Substitutions in a nanobody against a Methanoregula response regulator receiver protein

The surface in question is a stretch of helices and adjoining loops on a response regulator receiver protein from Methanoregula, with aromatic, polar and charged side chains close together. Nobody has measured binding here; all structures and outcomes are computed predictions.

Target: MDKIAVIDDDPSIVEVFSQTLTFFGYDTCTFTDPAVALASLPCEDPAPSLILLDLMMSPITGLQFLEEQKKSTSINGIPVIIVSAWDLPPEDRQRFGGVIADVIRKPVHPRDLAGCIQTALDREKTGSADQQ

Starting nanobody: QVQLVESGGGSVQAGGSLRLSCAASGSIDSINAMAWFRQAPGKGREGVAVIFDDGFAGDAVKGRFTISQDNAKNTLYLQMNSLKPEDTAMYYCAALVDEDGYGRIARADSYDYWGQGTQVTVSS

This is the structural model for those sequences.
């Protein structure tokens, strides 16, 4: 069973996404504080297969989360889907292209969310098969 | 107007299987998603499986239940396998017509039409 980490500083959004993903058969772990997520994700059992990340969070933004993820050997391999009302500038897209699997504009339909997650998970399984 | 009628409930021992049916009639072309919910005594209704009008489907019980429809979308099914005592509940068929409900697809209050329910009892 794939586990999806959901990171958004709005507790209502985190709850809605978690309920929706559970309804599609995913396990979830949820974080309203990206600093807590950075500390907790390396110790999650099982480790999440994918991260849903909002960009506009405070005091730590989604881009700052990506910076720290990139430096972390334990979580830098987990694909990220950005779910945001804001566009991701091309320079940020290129800078984090190793971890960003997709960018979805809010509001997002639950079917499209589930589809984007499954596509990203499928890519990871085929892309990671011979990395040892 | 949509009318929903469930059937197929009953008693079964743990590990067993049941297949629930939901007959849909009326303005069924207006339905955007259908779901099965369940309610154990003293608890709220929880979603257990959903199917959208394009056939995309999911379940909240780790693949033990399979939701499906016939080609005409007159009948919704729930195939329930590897049943456990905690699956004991009244099972309800529900239809979502209002697209505003997509944002909260797992919430019972997003669904516009409901059946009367069918009881499933799983004994040890």
């Amino acid at each position: 069973m794939d586990k999806i980490a959901v990171i958004d500083d709005d507790p209502s959004i985190v709850e809605v996404f978690s309920q929706t993903l559970t309804f599609f058969g995913y396990d979830t772990c949820t974080f309203t504080d990206p600093a807590v997520a950075l500390a907790s994700l390396p110790c999650e059992d099982p480790a999440p297969s994918l991260i849903l990340l909002d960009l506009m969070m405070s005091p730590i933004t989604g881009l700052q989360f990506l910076e720290e993820q990139k430096k972390s050997t334990s979580i830098n391999g987990i694909p990220v889907i950005i779910v945001s009302a804001w566009d991701l500038p091309p320079e940020d897209r290129q800078r984090f292209g190793g971890v960003i699997a997709d960018v979805i504009r809010k509001p997002v339909h639950p079917r499209d969310l589930a589809g984007c997650i499954q596509t990203a998970l499928d890519r990871e399984k085929t892309g990671s098969a011979d990395q040892q | 107007q949509v009318q929903l009628v469930e059937s197929g409930g009953g008693s079964v021992q743990a590990g067993g299987s049941l297949r629930l049916s939901c007959a849909a009639s009326g303005s069924i072309d207006s339905i955007n998603a259908m779901a099965w919910f369940r309610q154990a005594p003293g608890k709220g209704r929880e979603g257990v499986a959903v199917i959208f009008d394009d056939g995309f489907a999911g379940d909240a019980v780790k693949g033990r239940f399979t939701i499906s429809q016939d080609n005409a979308k007159n009948t919704l099914y729930l195939q329930m396998n590897s049943l456990k005592p905690e699956d004991t509940a009244m099972y309800y068929c529900a239809a979502l017509v209002d697209e505003d409900g997509y944002g909260r697809i797992a919430r019972a209050d997003s669904y516009d039409y409901w059946g009367q329910g069918t009881q499933v009892t799983v004994s040890s």

Numbering is sequential along each chain, with no antibody scheme. All substitutions are in the binder, and each mutant is built on and compared with the current lead. Initially that is the starting nanobody, which the model cannot place confidently on the target.

What phenylalanine in place of Val50, methionine in place of Phe52 and phenylalanine in place of Tyr111 do, basically, is reduce predicted binding. These CDR2 and CDR3 substitutions reshape hydrophobic side chains, but neither version docks reliably, so contacts offer no explanation.

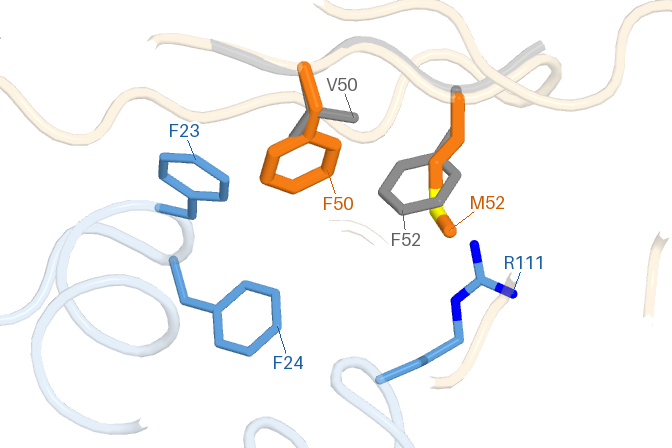
Phe50 and Met52 near target Phe23, Phe24 and Arg111, with old side chains gray, new ones orange and target residues blue. The close-ups each come from a single predicted structure, whose polar contacts are dashed; the description keeps to bonds found in a majority of the models.

For aspartate in place of Glu99, proline in place of Tyr102 and phenylalanine in place of Ala106, all in CDR3, predicted binding is lower. Proline restricts the backbone and phenylalanine adds bulk, but with no dependable pose the cause stays open.

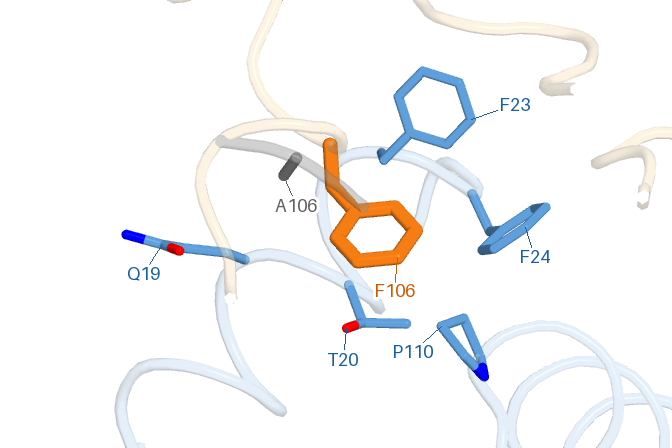
Phenylalanine in place of Ala106, near target Gln19, Phe23 and Phe24.

Next come lysine in place of Gly58, aspartate in place of Gly101 and asparagine in place of Arg104. The predicted verdict is a greatly improved binder, which becomes the current lead. A confident pose appears, with Lys58 in CDR2 lying against target Phe24 and Tyr26 and hydrogen bonding to Tyr26 and Gln118. That suits lysine's long hydrocarbon stem and polar tip. Asp101 and Asn104 in CDR3 make no consistent contact, though that alone doesn't tell us which substitution matters.

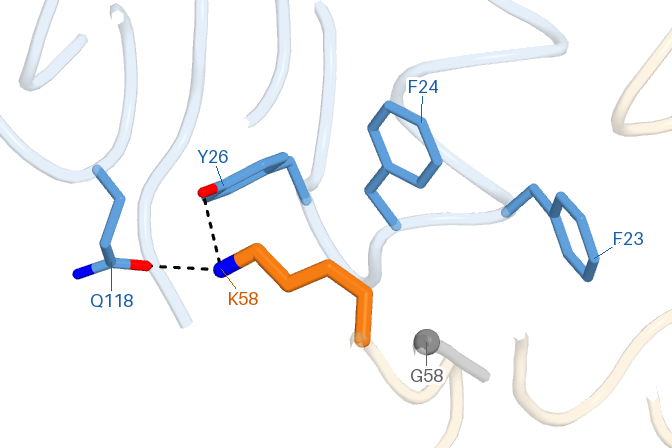
Lysine in place of Gly58, near target Phe24, Tyr26 and Gln118.

Under phenylalanine in place of Lys58, tryptophan in place of Tyr102 and leucine in place of Ile105, predicted binding is severely impaired. In the lead, Ile105 nestles against target Phe23, Phe24 and Pro110, while Tyr102 grazes Pro110. The mutant has no reliable pose. Leucine's different branching, tryptophan's bulk or the loss of Lys58's hydrogen bonds could each contribute.

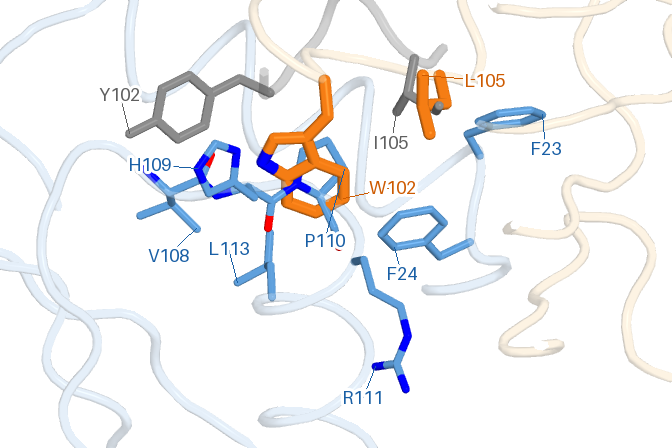
Trp102 and Leu105 near target Phe23, Phe24, His109 and Pro110.

With isoleucine in place of Asp54, glutamate in place of Asp100 and proline in place of Tyr111, the binder is expected to bind far less avidly. It no longer docks convincingly. Asp54 in CDR2 forms a salt bridge with target Arg111, which isoleucine cannot do. That is a plausible cause, but proline could also distort CDR3 where Tyr111 brushes target Phe23. Asp100 has no regular contact to lose.

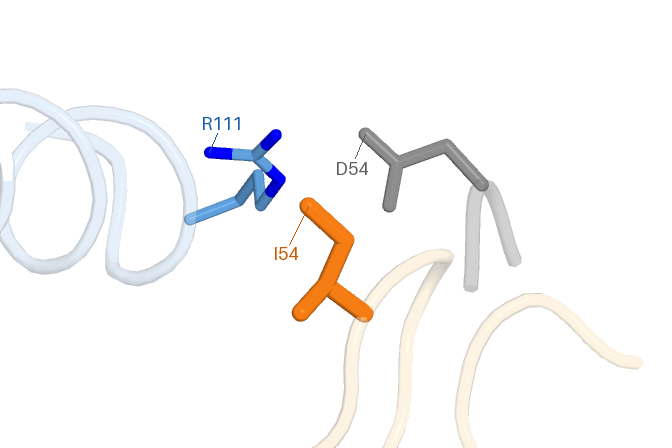
Isoleucine in place of Asp54, near target Arg111.

Checking threonine in place of Ile28 with glycine in place of both Lys58 and Asp101, predicted affinity comes out about level, and the lead stays. Positions 28 and 101 remain out of steady contact. Gly58 gives up the hydrogen bonds and only skims target Phe23 and Phe24, while binder Phe52 gains packing on target His109 and binder Phe56 on target Phe24, perhaps compensating.

So Lys58 is dispensable here. Both glycines restore starting residues, which suggests that replacing Arg104 with asparagine is central to the earlier gain, although Thr28 is also present.

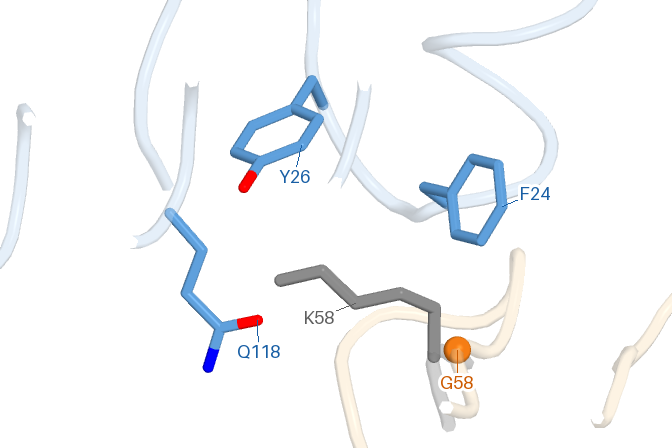
Glycine in place of Lys58, near target Phe24, Tyr26 and Gln118.

What glutamate in place of Asp101, arginine in place of Tyr102 and tyrosine in place of Ala106 do is cut predicted binding sharply. No trustworthy pose remains. Little Ala106 sits against target Gln19 and Phe23, where a ring may not fit, and Arg102 puts a charge where tyrosine lightly touches target Pro110. Their effects can't be separated from that of Glu101.

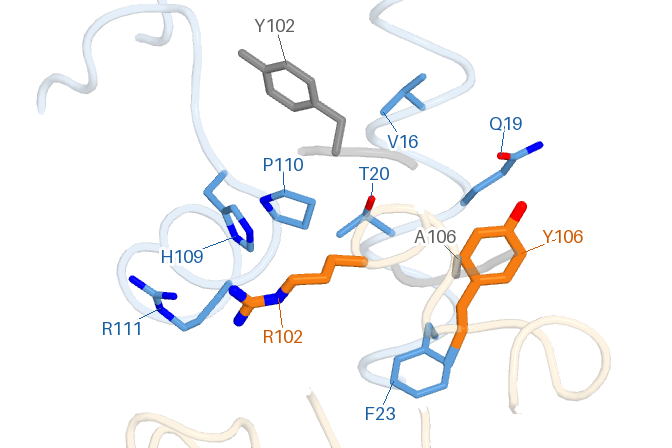
Tyr106 and Arg102 near target Gln19, Phe23, His109 and Pro110.

For leucine in place of Phe52, asparagine in place of Asp101 and phenylalanine in place of Tyr102, modelled binding is much lower. These look conservative, yet docking becomes uncertain. Phe52 spans target Phe24, Pro110 and Arg111, and leucine may be a poor stand-in for its broad, flat ring. Position 102, beside target Pro110, also loses its hydroxyl.

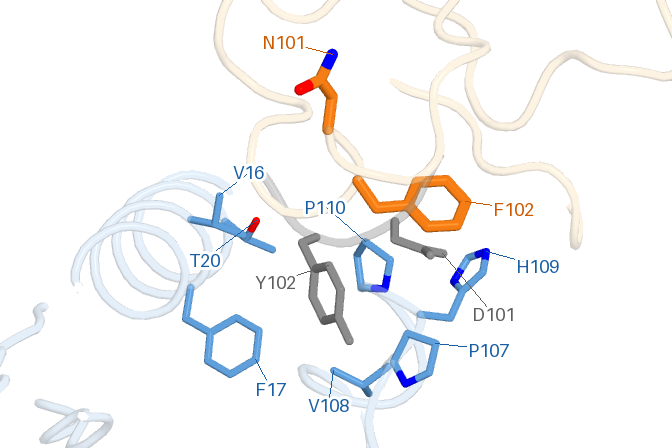
Phe102 and Asn101 near target Val16, Thr20, His109 and Pro110.

Now take asparagine in place of Asp101 alone. The model's verdict is an improved binder, and it becomes the current lead. A negative charge goes with little change in shape, but neither residue holds a target contact, so contacts don't explain the gain. It does point to Leu52, Phe102 or both as the previous mutant's problem.

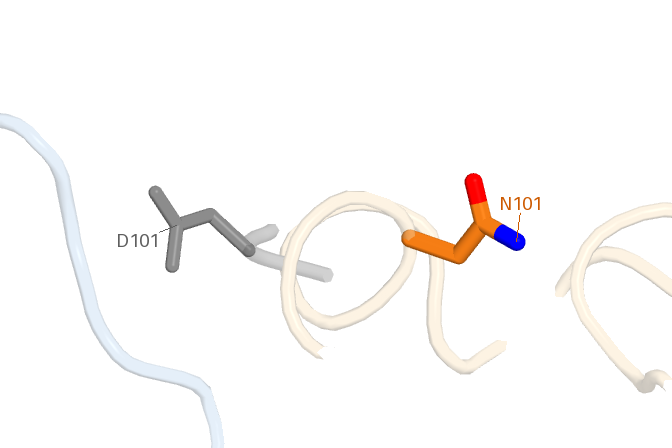
Asparagine in place of Asp101, with no target residue close enough to draw.

Under threonine in place of Gly103, leucine in place of Arg107 and tryptophan in place of Tyr111, predicted binding is improved, and all three carry forward. Their own contacts stay marginal. Position 103 goes from skimming target Val16, Thr20 and Pro110 to skimming only Val16, while 107 still grazes target Gln19 and 111 target Phe23. However, binder Asn104 now packs against target Val16 and hydrogen bonds to Gln19, a natural job for a small amide. Together the substitutions may seat CDR3 better.

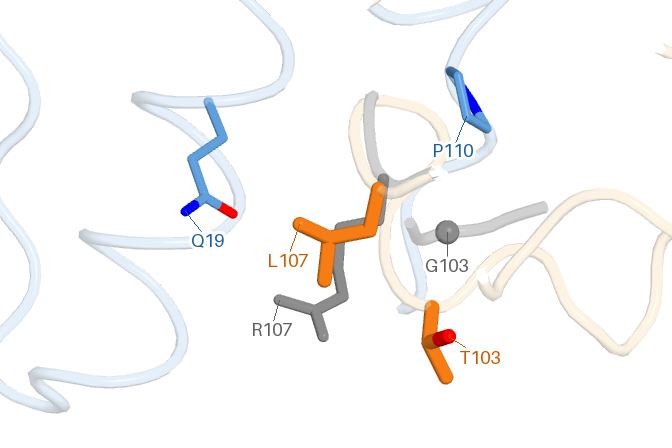
Thr103 and Leu107 near target Gln19 and Pro110.

With threonine in place of Ile28 alone, the binder is expected to bind much as before, so the lead stands. Neither side chain at this CDR1 position engages the target steadily, which probably explains why added polarity matters little.

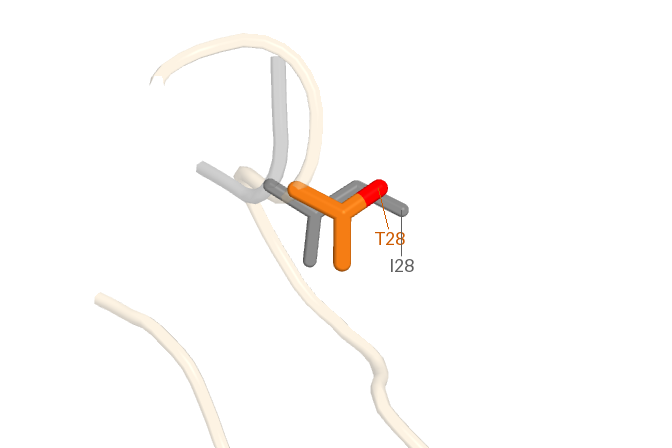
Threonine in place of Ile28, with no target residue close enough to draw.

A check of glutamate in place of Asp98 shows predicted affinity roughly flat, and it isn't kept. This CDR3 side chain gets longer but keeps its charge, with no stable target contact either way.

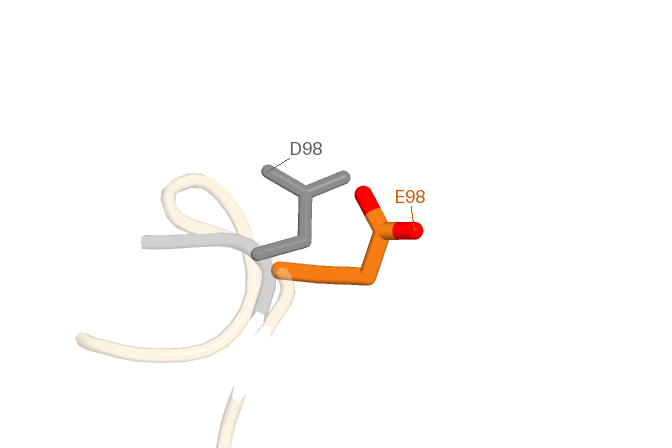
Glutamate in place of Asp98, with no target residue close enough to draw.

What asparagine in place of Phe56, glutamate in place of Asp59 and phenylalanine in place of Leu107 do is greatly reduce predicted binding. The pose becomes unreliable. Phe56 in CDR2 covers target Arg111, Ala114 and Gly115, where the small residues leave room for a ring that asparagine would struggle to replace. It is the likeliest suspect, since Asp59 and Leu107 only brush the target, but it isn't tested alone.

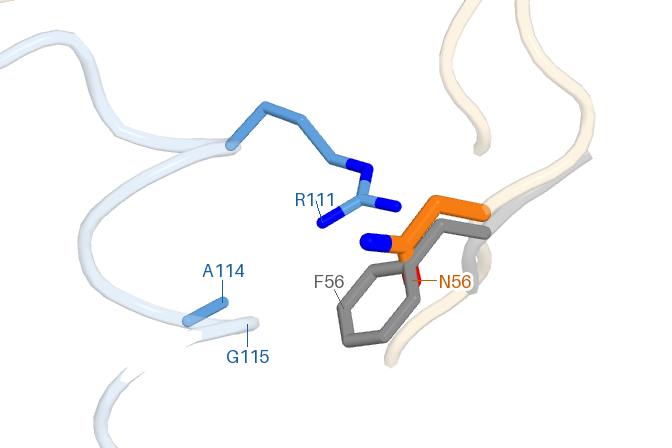
Asparagine in place of Phe56, near target Arg111, Ala114 and Gly115.

For proline in place of Asp59, threonine in place of Asn104 and serine in place of Ile105, computed binding is far lower, with no convincing pose. Serine offers little to the hydrophobic patch of target Phe23, Phe24 and Pro110 that Ile105 covers. Threonine may miss Asn104's hydrogen bond to target Gln19, and proline may strain the backbone near target Phe23 to Gly25.

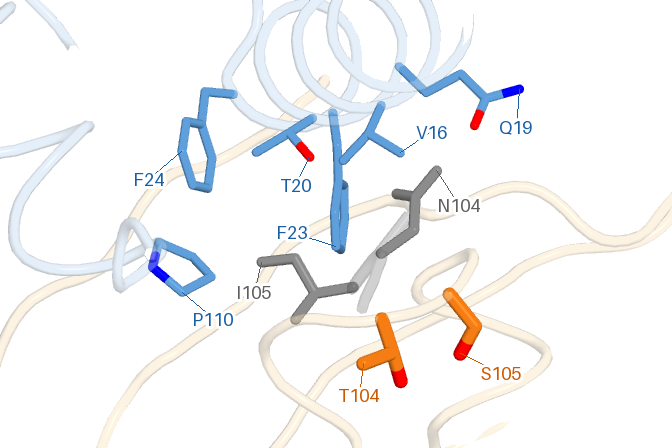
Ser105 and Thr104 near target Val16, Gln19, Phe23, Phe24 and Pro110.

Consider leucine in place of Phe52, methionine in place of Phe56 and tryptophan in place of Tyr102. The predicted verdict is a badly impaired binder that the model cannot place with confidence. Both CDR2 rings flanking target Arg111 are gone, and Tyr102, which by now packs on target His109 and Pro110, is replaced by a larger ring. Shape seems to matter beyond hydrophobicity, though the blame can't be divided.

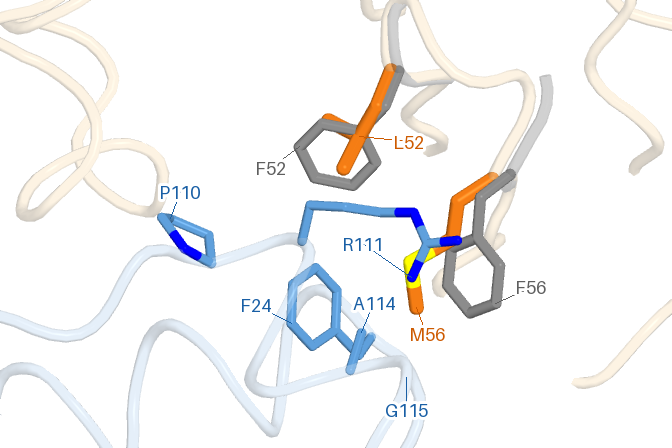
Met56 and Leu52 near target Phe24, Pro110, Arg111 and Ala114.

The best design overall carries Lys58, Asn101, Thr103, Asn104, Leu107 and Trp111, and is predicted to bind far better than the start.

Final nanobody: QVQLVESGGGSVQAGGSLRLSCAASGSIDSINAMAWFRQAPGKGREGVAVIFDDGFAKDAVKGRFTISQDNAKNTLYLQMNSLKPEDTAMYYCAALVDEDNYTNIALADSWDYWGQGTQVTVSS

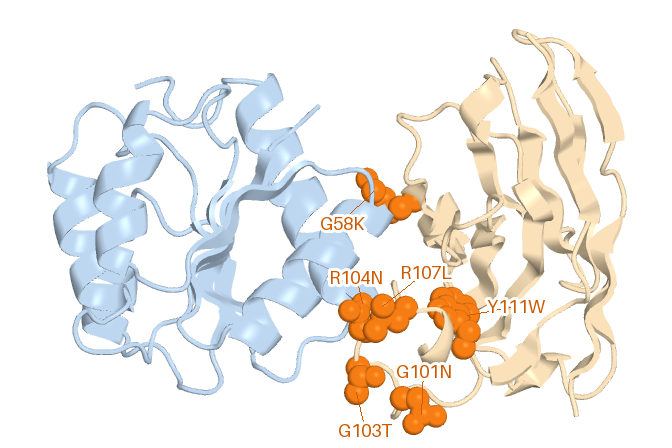
The final complex, with the target pale blue, the binder pale orange and side chains that differ from the start as orange spheres.

For this target, the predictions favor hydrophobic cover over its Phe23, Phe24 and Pro110, supplied by binder Val50, Phe52 and Ile105 with help from framework Phe37 and Ala60. Around target Arg111, they favor binder rings at 52 and 56 and an acid at 54. In CDR3 they favor tyrosine at 102, a small residue at 106 and asparagine at 104 facing target Val16 and Gln19. Asparagine also beats aspartate at 101, without steady contact. Lys58 adds hydrogen bonds but appears optional, and positions 28 and 98 tolerate the substitutions tried.

The predictions argue against removing the CDR2 rings or salt bridge, replacing Tyr102 or Ile105, enlarging Ala106 or introducing prolines in these loops. Those warnings all come from combined substitutions, so each is an inference.